# Fitting a minibinder to dephospho-CoA kinase

This site on dephospho-CoA kinase mixes long, positively charged side chains with exposed hydrophobic ones. A binder has to cover the greasy surface while offering the nearby charges something in return for the water they lose.

Target sequence: MIIGITGKNGSGKTEVANYLKLKGFEYISLSDILREEAKKRNIRENRENLRNLGNELRKKFGPGILAELALKKIKPDKNYCVDSIRNPNEIAELRKIKNFLLIGIKAKIELRYKRVLDRGRIGDNISFEKFKELEEKENSKEEEKQQLDKCLKIADKIIENNGTIEELHRKIDKILSSLT

Starting binder, 93 residues: NSNLSADEVQMEMEDFVDDLEDVFEDLIAEPEFKNYSSQQQSMARQALRRIRRVKREGVTYASYQYLRALGAALYHAVFEGGSADPAEALLAQ

Here is the predicted structure of the unmutated complex.
């Protein structure tokens, strides 16, 4: 069984993935697949390089390439949670597996906003020992947003994550029970 | 003196700024946004411009902390019934 998860930032994807891990699911992130490819190629793992590598791979090998690479890691006797699904072509690759389910995770904008603020990953004791080297290039974000919206529209199940963690776990349990 | 590498720290700051941009773009795009006060709408649009400027100029620790403060001040003003004054003061910088 492979469960894919998709959703906008602040929707609660991490909590869903963590609960699935507790239920015995192995975890694969398409973003980690990209980082592994960068390491193989001796590419410095900064935001610009990873974005450029991802775009190059999709252009050269097809828009579903990260999902294709993730499928090579799948073992037949294990259940998997696949995270960081960002475009419909990745879903099309994952759907080649007989037992694949896509879960879309949604939350109200107010809750997404609060969760983004609260999840400031660095906190107050950031060792900043200071980078000014990283040049930021504005790329079109509009296409990426449209692709993510398409992923949510084609999800097999939608979880509205607007309540407590216990409510979220119950919604996940309901989905899991429907699969057996 | 950190457990994170230099690149990891920079990426975490950039991820936050990008996530905050996404949230503000979605907030402004919601149909309900036109029902916010003119002051709230103006502050949200100004904040989005600040976020985009930080992205263009390069995220630093100072600009990251500024946007954390601005985001929190706006959340408080818009969703918690708080004063707009802290957000306006940050936008005046």
């Amino acid at each position: 069984m492979i469960i894919g998860i998709t959703g906008k930032n602040g929707s609660g994807k991490t909590e869903v993935a963590n609960y699935l891990k507790l239920k015995g699911f192995e975890y694969i992130s398409l973003s980690d697949i990209l980082r592994e490819e960068a390491k193989k190629r001796n590419i410095r793992e900064n935001r610009e390089n990873l974005r450029n590598l991802g775009n190059e791979l999709r252009k050269k090998f097809g828009p579903g390439i990260l999902a294709e690479l993730a499928l090579k890691k799948i073992k037949p006797d294990k259940n998997y949670c696949v995270d960081s699904i960002r475009n419909p072509n990745e879903i099309a690759e994952l759907r080649k597996i007989k037992n694949f389910l896509l879960i879309g995770i949604k939350a109200k904008i107010e809750l997404r906003y609060k969760r983004v603020l609260d999840r400031g990953r660095i906190g107050d004791n950031i060792s900043f020992e200071k980078f000014k080297e990283l040049e930021e290039k504005e790329n079109s974000k509009e296409e990426e947003k449209q692709q993510l919206d398409k992923c949510l529209k084609i999800a097999d199940k939608i979880i509205e994550n607007n309540g407590t963690i216990e409510e979220l776990h119950r919604k996940i349990d309901k989905i899991l029970s429907s699969l057996t | 003196n950190s457990n994170l590498s230099a690149d990891e720290v920079q990426m975490e700051m950039e991820d936050f700024v990008d996530d905050l941009e996404d949230v503000f773009e979605d907030l402004i795009a919601e149909p309900e946004f036109k029902n916010y006060s003119s002051q709230q709408q103006s502050m949200a649009r100004q904040a989005l411009r600040r976020i985009r400027r930080v992205k263009r100029e390069g995220v630093t620790y100072a600009s990251y902390q500024y946007l954390r403060a601005l985001g929190a001040a706006l959340y408080h003003a818009v969703f918690e019934g708080g004063s707009a004054d802290p957000a306006e003061a940050l936008l005046a910088q």

At the start, the binder's acidic helix 1 ran past target K8, R47, R112 and K141, while helix 4 lay against target Y113, L117 and I122. Each candidate was made from the running best and compared with it. All structures, gains, losses and ties described here are computational estimates rather than measurements. Residues belong to the binder unless marked as the target's.

## Q10->Y

Judged against the starting design, this candidate's predicted hold was about the same. In helix 1, Q10 had only grazed target F131 and L134. Tyrosine packed against that leucine and hydrogen-bonded to its backbone, but the added contact brought no clear benefit, and Q10 stayed.

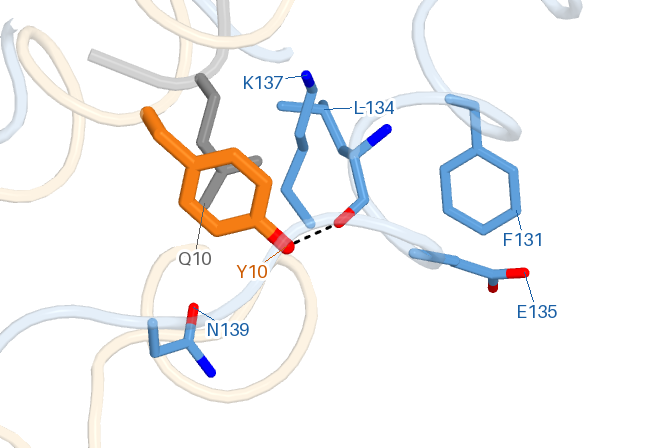
Q10->Y near target F131 and L134, with the old side chain gray, the new one orange and target residues blue. Each close-up shows one of several predicted models, with close polar atoms joined by dashes; only those that persist from model to model count as bonds in the text.

## G71->I

The computed verdict was a loss. G71, in helix 4, had made a backbone hydrogen bond to target Y113, and with isoleucine the binder could not be placed reliably. Such a close approach probably leaves no room for a branched side chain.

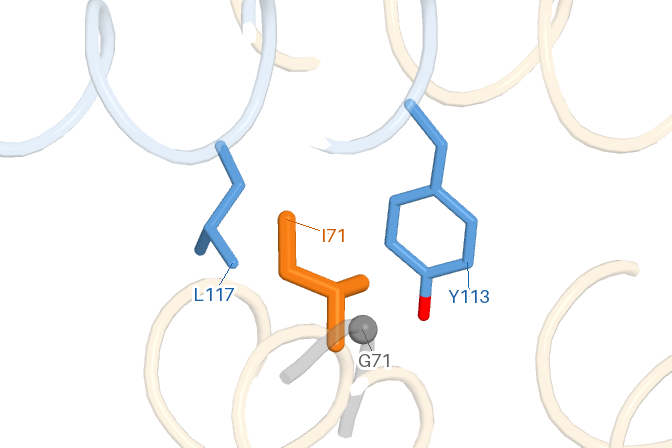
G71->I beside target Y113 and L117.

## E25->D, D26->K and V59->K

Predicted binding fell below the running best, and the bound arrangement became uncertain. E25 had formed a salt bridge with target K145, and D26 with target K8 and R112; loop residue V59 had no lasting partner. A lysine facing positive charges is a plausible culprit, though the mutations were not separated.

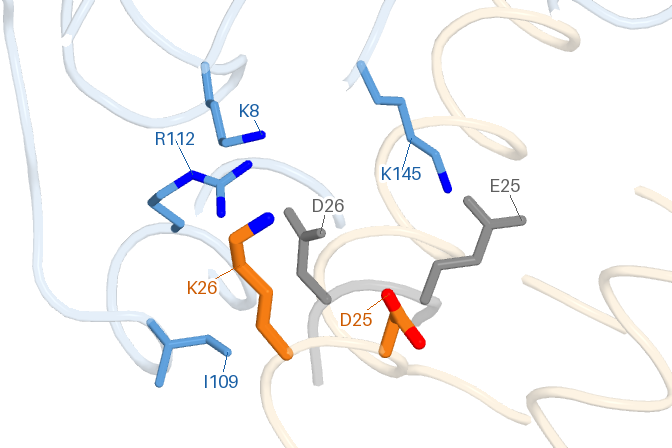
D26->K and E25->D near target K8, R112 and K145.

## D7->I, D18->G and E30->W

After these mutations, predicted affinity was lower, with no dependable model of the complex. D7 had paired with target R44, D18 with target R47 and K141, and loop residue E30 had rested on target I109. The lost salt bridges may have mattered, and glycine may also have destabilized helix 1.

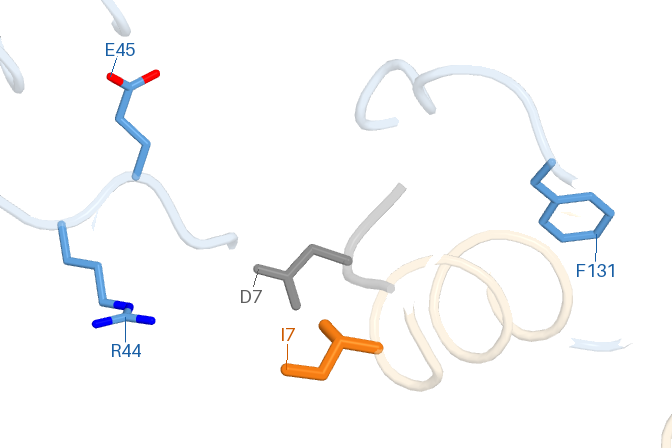
D7->I near target R44 and E45.

## M11->E, Y75->L and F79->H

Against the running best, the modelled hold was looser and the binder's position unclear. M11 had touched target L50. In helix 4, Y75 had covered target E110, Y113, K114 and L117, with F79 sharing target E110 and Y113. Smaller or more polar replacements probably covered these surfaces less well.

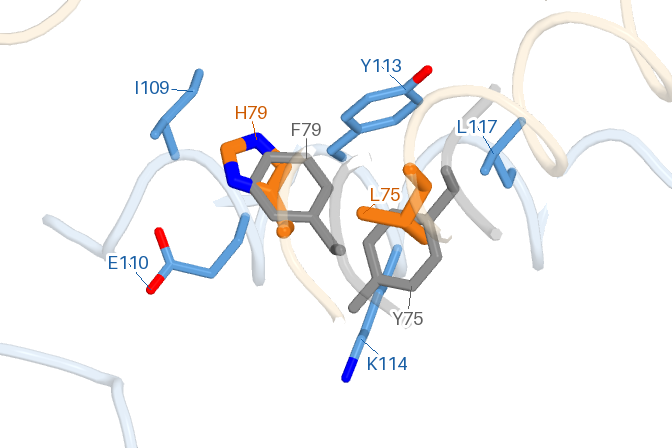
Y75->L and F79->H against target E110, Y113, K114 and L117.

## N1->Y, D19->N and D22->E

The computed verdict was neutral, so the starting design remained the running best. Y1 merely brushed target N125. N19 kept the hydrogen bond to target N9 but lost the salt bridge to target R119. The longer E22 switched salt bridge partners from target K141 to target R112 and reached target K8 and the backbone of target N9. Gains and losses may have cancelled.

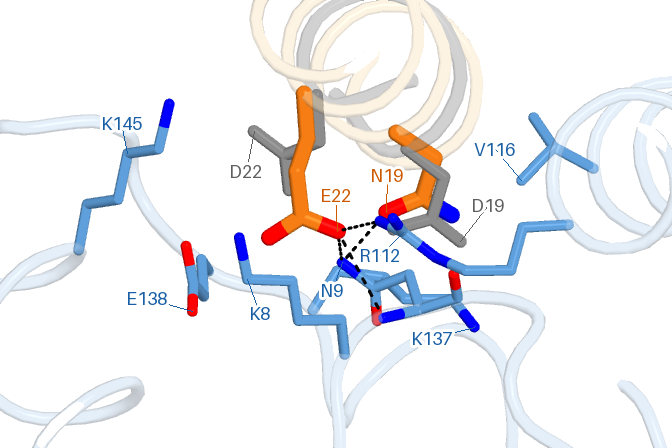
D22->E and D19->N near target K8, N9, R112 and V116.

## M13->A, E14->Y, D22->E and R68->F

Predicted binding showed a gain, and this candidate became the running best. In helix 4, R68's salt bridge to target D124 gave way to a phenyl ring lying against target L117, G120 and R121. A13 touched target F131 where methionine had touched target I122, Y14 still leaned on target R47, and E22 again reached target K8, N9 and R112.

Elsewhere, E21 and E25 lost salt bridges, while K55 no longer sat near the like charge of target K141. Burying the new ring is an appealing explanation, but no single mutation can take the credit.

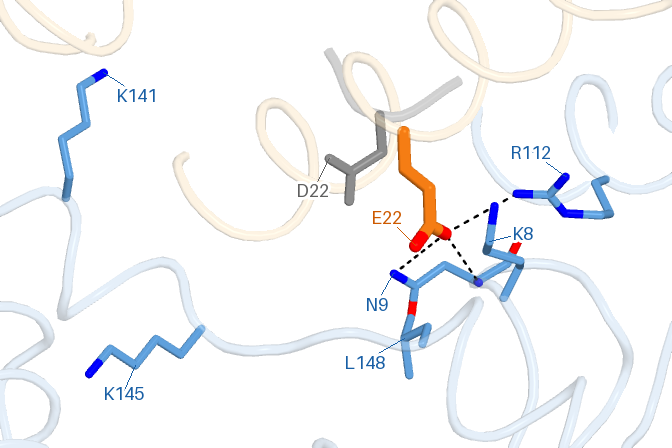
D22->E near target K8, N9, R112 and K141.

## S2->N

After S2->N, predicted affinity was essentially unchanged, and serine stayed. This terminal loop position had no stable contact before and only skimmed target K130 afterward, so it probably contributed little either way.

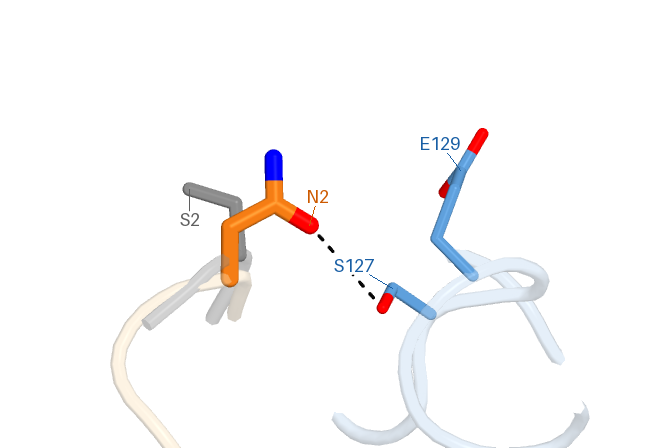
S2->N near target S127 and E129, with the old binder laid onto the new pose.

## M11->E, Y14->E, V59->I and Y75->G

Compared with the running best, the predicted hold was far looser, and no trustworthy pose emerged. M11 had packed against target N46 and R47, Y14 against that same arginine, and V59 had grazed target F131. Glycine also removed the entire ring covering target Y113 and L117. Packing probably suffered on both helices.

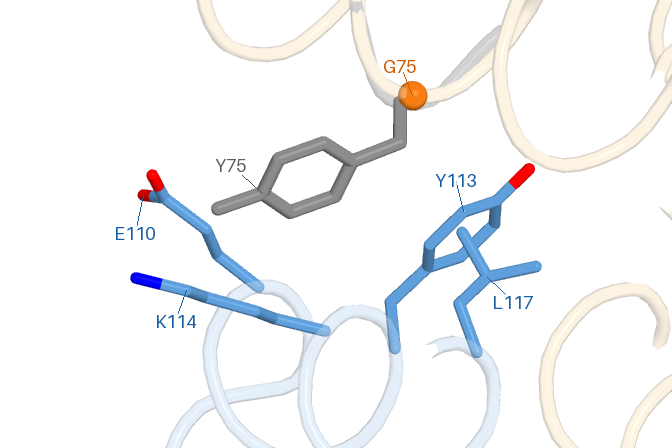
Y75->G against target E110, Y113, K114 and L117.

## M11->E, Y14->E, E22->D and E57->D

The computed verdict was a large loss, again without a reliable pose. The side chains at 11 and 14, beside target R47, became acids, while E22, which had reached target N9 and R112, was shortened. E57 in helix 3 had no regular partner. The starting design had accommodated both E14 and D22, which casts suspicion on E11 without isolating it.

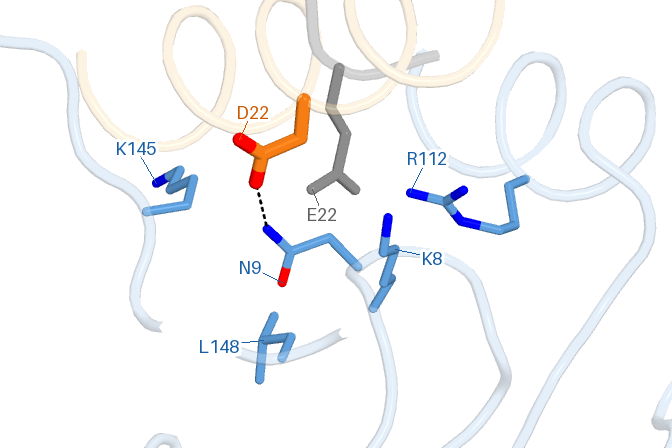
E22->D near target K8, N9 and R112.

## V9->A

Predicted binding improved on the running best, and A9 was carried forward. Valine had packed against target K130 and F131, whereas alanine made no lasting contact, so the contacts do not explain the gain. Alanine favors helices more than valine does and may have steadied helix 1 or eased crowding.

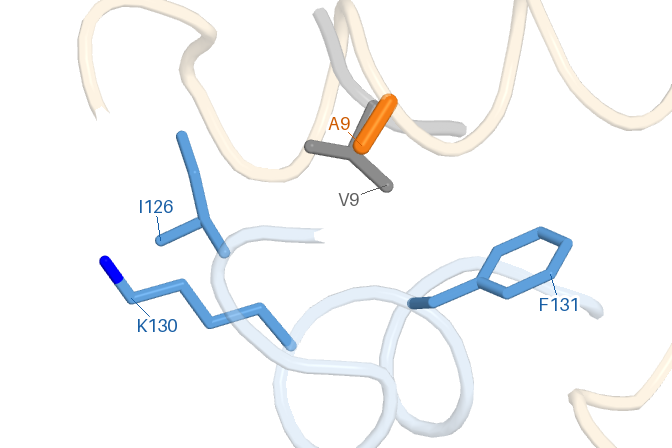
V9->A near target I126, K130 and F131.

## Y14->F, L20->V and F68->E

After these mutations, predicted affinity was lower and the binder shifted. F14 kept target R47 and added target L134, E136 and E138, while position 20 stayed marginal. E68 hydrogen-bonded to the backbone of target R121 but gave up the ring's packing. That loss, and D18's approach to the like charge of target E138, may have outweighed the new contacts.

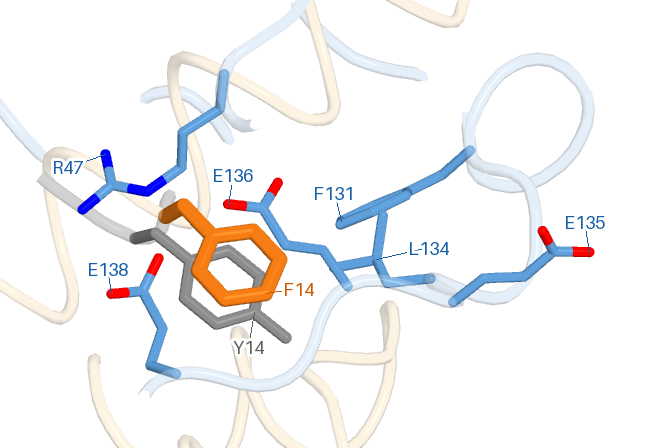
Y14->F near target R47, L134, E136 and E138.

## N3->Y and A6->G

Judged against the running best, the modelled hold was far looser. In the terminal loop, Y3 turned a glancing contact with target I126 into packing, while G6 lost alanine's contact with target L134. D15 gained a salt bridge to target R47. These changes hardly explain so large a drop, though glycine may have frayed the start of helix 1.

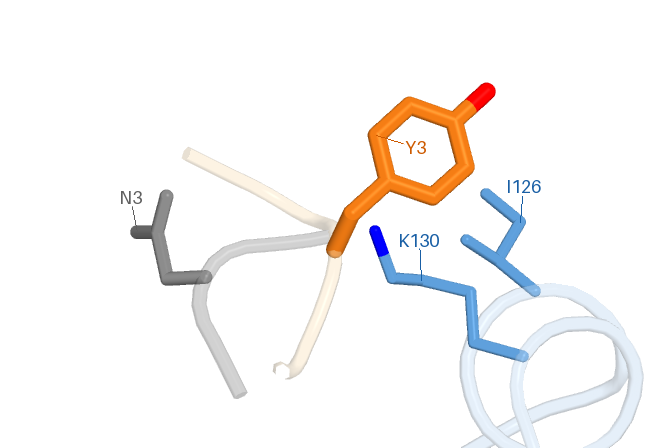
N3->Y near target I126 and K130.

## M11->Y, F16->I and Y64->N

The computed verdict was a large loss, with no convincing placement of the binder. M11 had sat against target N46 and R47, and F16 against target V116 and G120. Y64 had covered target I122 and hydrogen-bonded to the backbone of target G120. The shorter replacements at 16 and 64 probably could not fill the space left by those rings, and Y11 may have been too bulky.

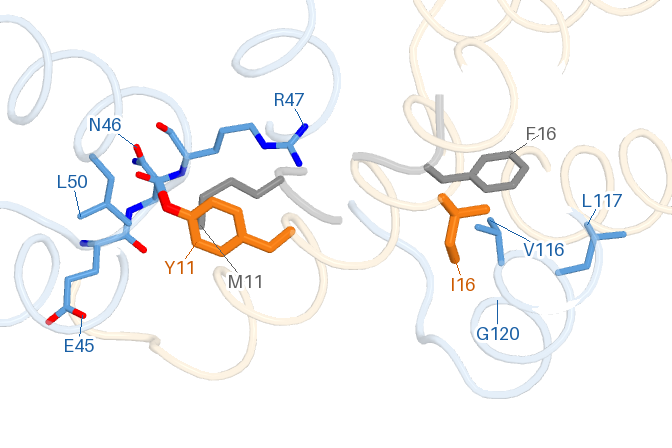
M11->Y and F16->I near target N46, R47, V116 and G120.

## E12->A and Y66->N

Predicted binding came out ahead, making this the running best. Neither position, in helices 1 and 4 respectively, held a stable target contact before or after. Salt bridges appeared elsewhere, from D15 to target R47 and from E25 to target K145. The benefit was presumably indirect, perhaps through how the helices settled.

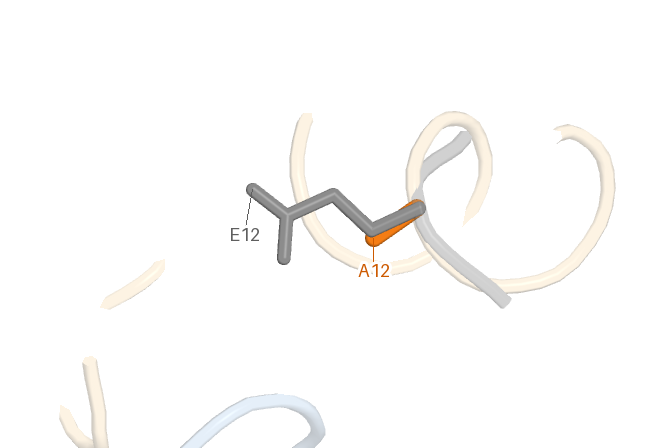
E12->A, with no target residue close enough to be drawn.

## N1->H, S5->E, V23->E and F79->N

After these mutations, predicted affinity was far lower and the pose was uncertain. Loop residues N1 and S5 had no consistent partners, but V23 had nestled against target R112, Y113 and V116, and F79 against target E110 and Y113. Putting a charge into a packed spot while removing a ring from the same patch was probably costly.

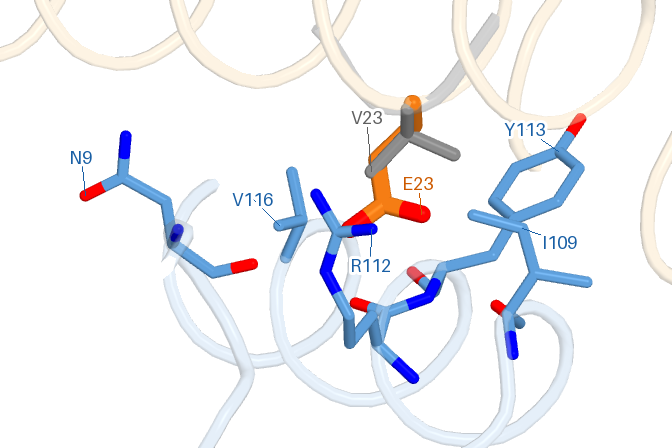
V23->E near target R112, Y113 and V116, with the variant laid onto the earlier design's pose.

## R56->L and Y64->F

Relative to the running best, the predicted hold was looser. Position 56, in helix 3, stayed at the fringe near target K137 and E138. Without its hydroxyl, residue 64 lost both the hydrogen bond to the backbone of target G120 and its packing against target I122. The hydroxyl may have anchored the ring, although L56 could also have contributed to the loss.

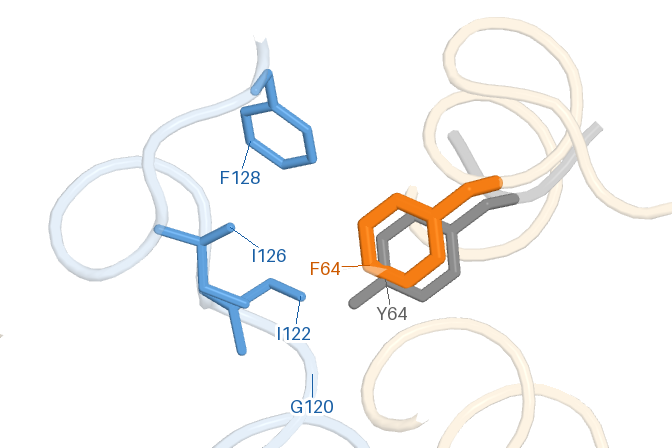
Y64->F near target G120 and I122.

## A72->K, L74->V and Y75->F

The computed verdict was a gain, and all three helix 4 mutations were kept. K72 packed against target L117, which alanine had scarcely reached, while position 74 still only brushed target Y113. F75 lost the hydrogen bond to target E110 but retained tyrosine's other contacts, suggesting that this hydroxyl was dispensable.

The binder also shifted, bringing Q10 against target F128 and E129 and Y14 against target E133, while D19 lost its salt bridge to target R119. The gain cannot be assigned to one mutation.

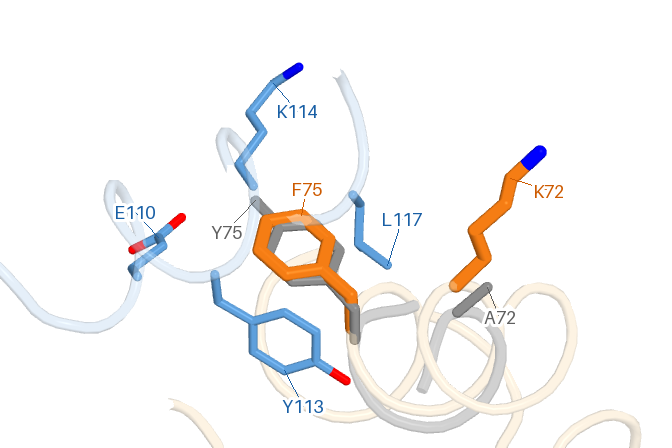
Y75->F and A72->K against target E110, Y113, K114 and L117.

## The final design

That last candidate was the best overall, with a confidently modelled interface and predicted binding far better than the start. It carried V9->A, E12->A, M13->A, E14->Y, D22->E, Y66->N, R68->F, A72->K, L74->V and Y75->F.

Final sequence: NSNLSADEAQMAAYDFVDDLEEVFEDLIAEPEFKNYSSQQQSMARQALRRIRRVKREGVTYASYQNLFALGKAVFHAVFEGGSADPAEALLAQ

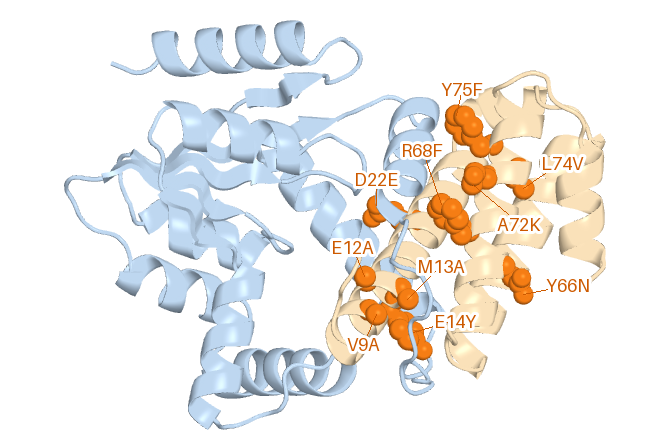
The final complex, with the target pale blue, the binder pale orange and side chains that differ from the start as orange spheres.

## What this target wants from a binder

The predictions favored a hydrophobic center, with F16, V23, F24, F68, F75 and F79 covering the surface around target Y113, V116, L117 and G120. Either tyrosine or phenylalanine served at 75, whereas 64 appeared to need tyrosine's hydroxyl to reach the target backbone. Along helix 1, they favored acids with specific partners: D7 for target R44, D15 and D18 for target R47, E22 and D26 for target K8 and R112, and E25 for target K145. D19 hydrogen-bonded to target N9, and uncharged M11 and Y14 packed against target R47.

Small residues were preferred at 9 and 71, the only positions where a lone mutation changed the outcome. The other lessons rest on combined mutations and modelled contacts, and are less certain. They argue against glycine in helix 1, a positive charge at 26, acids at the packing positions 11, 23 and 68, and stripping away the aromatic rings that cover the target's hydrophobic patch.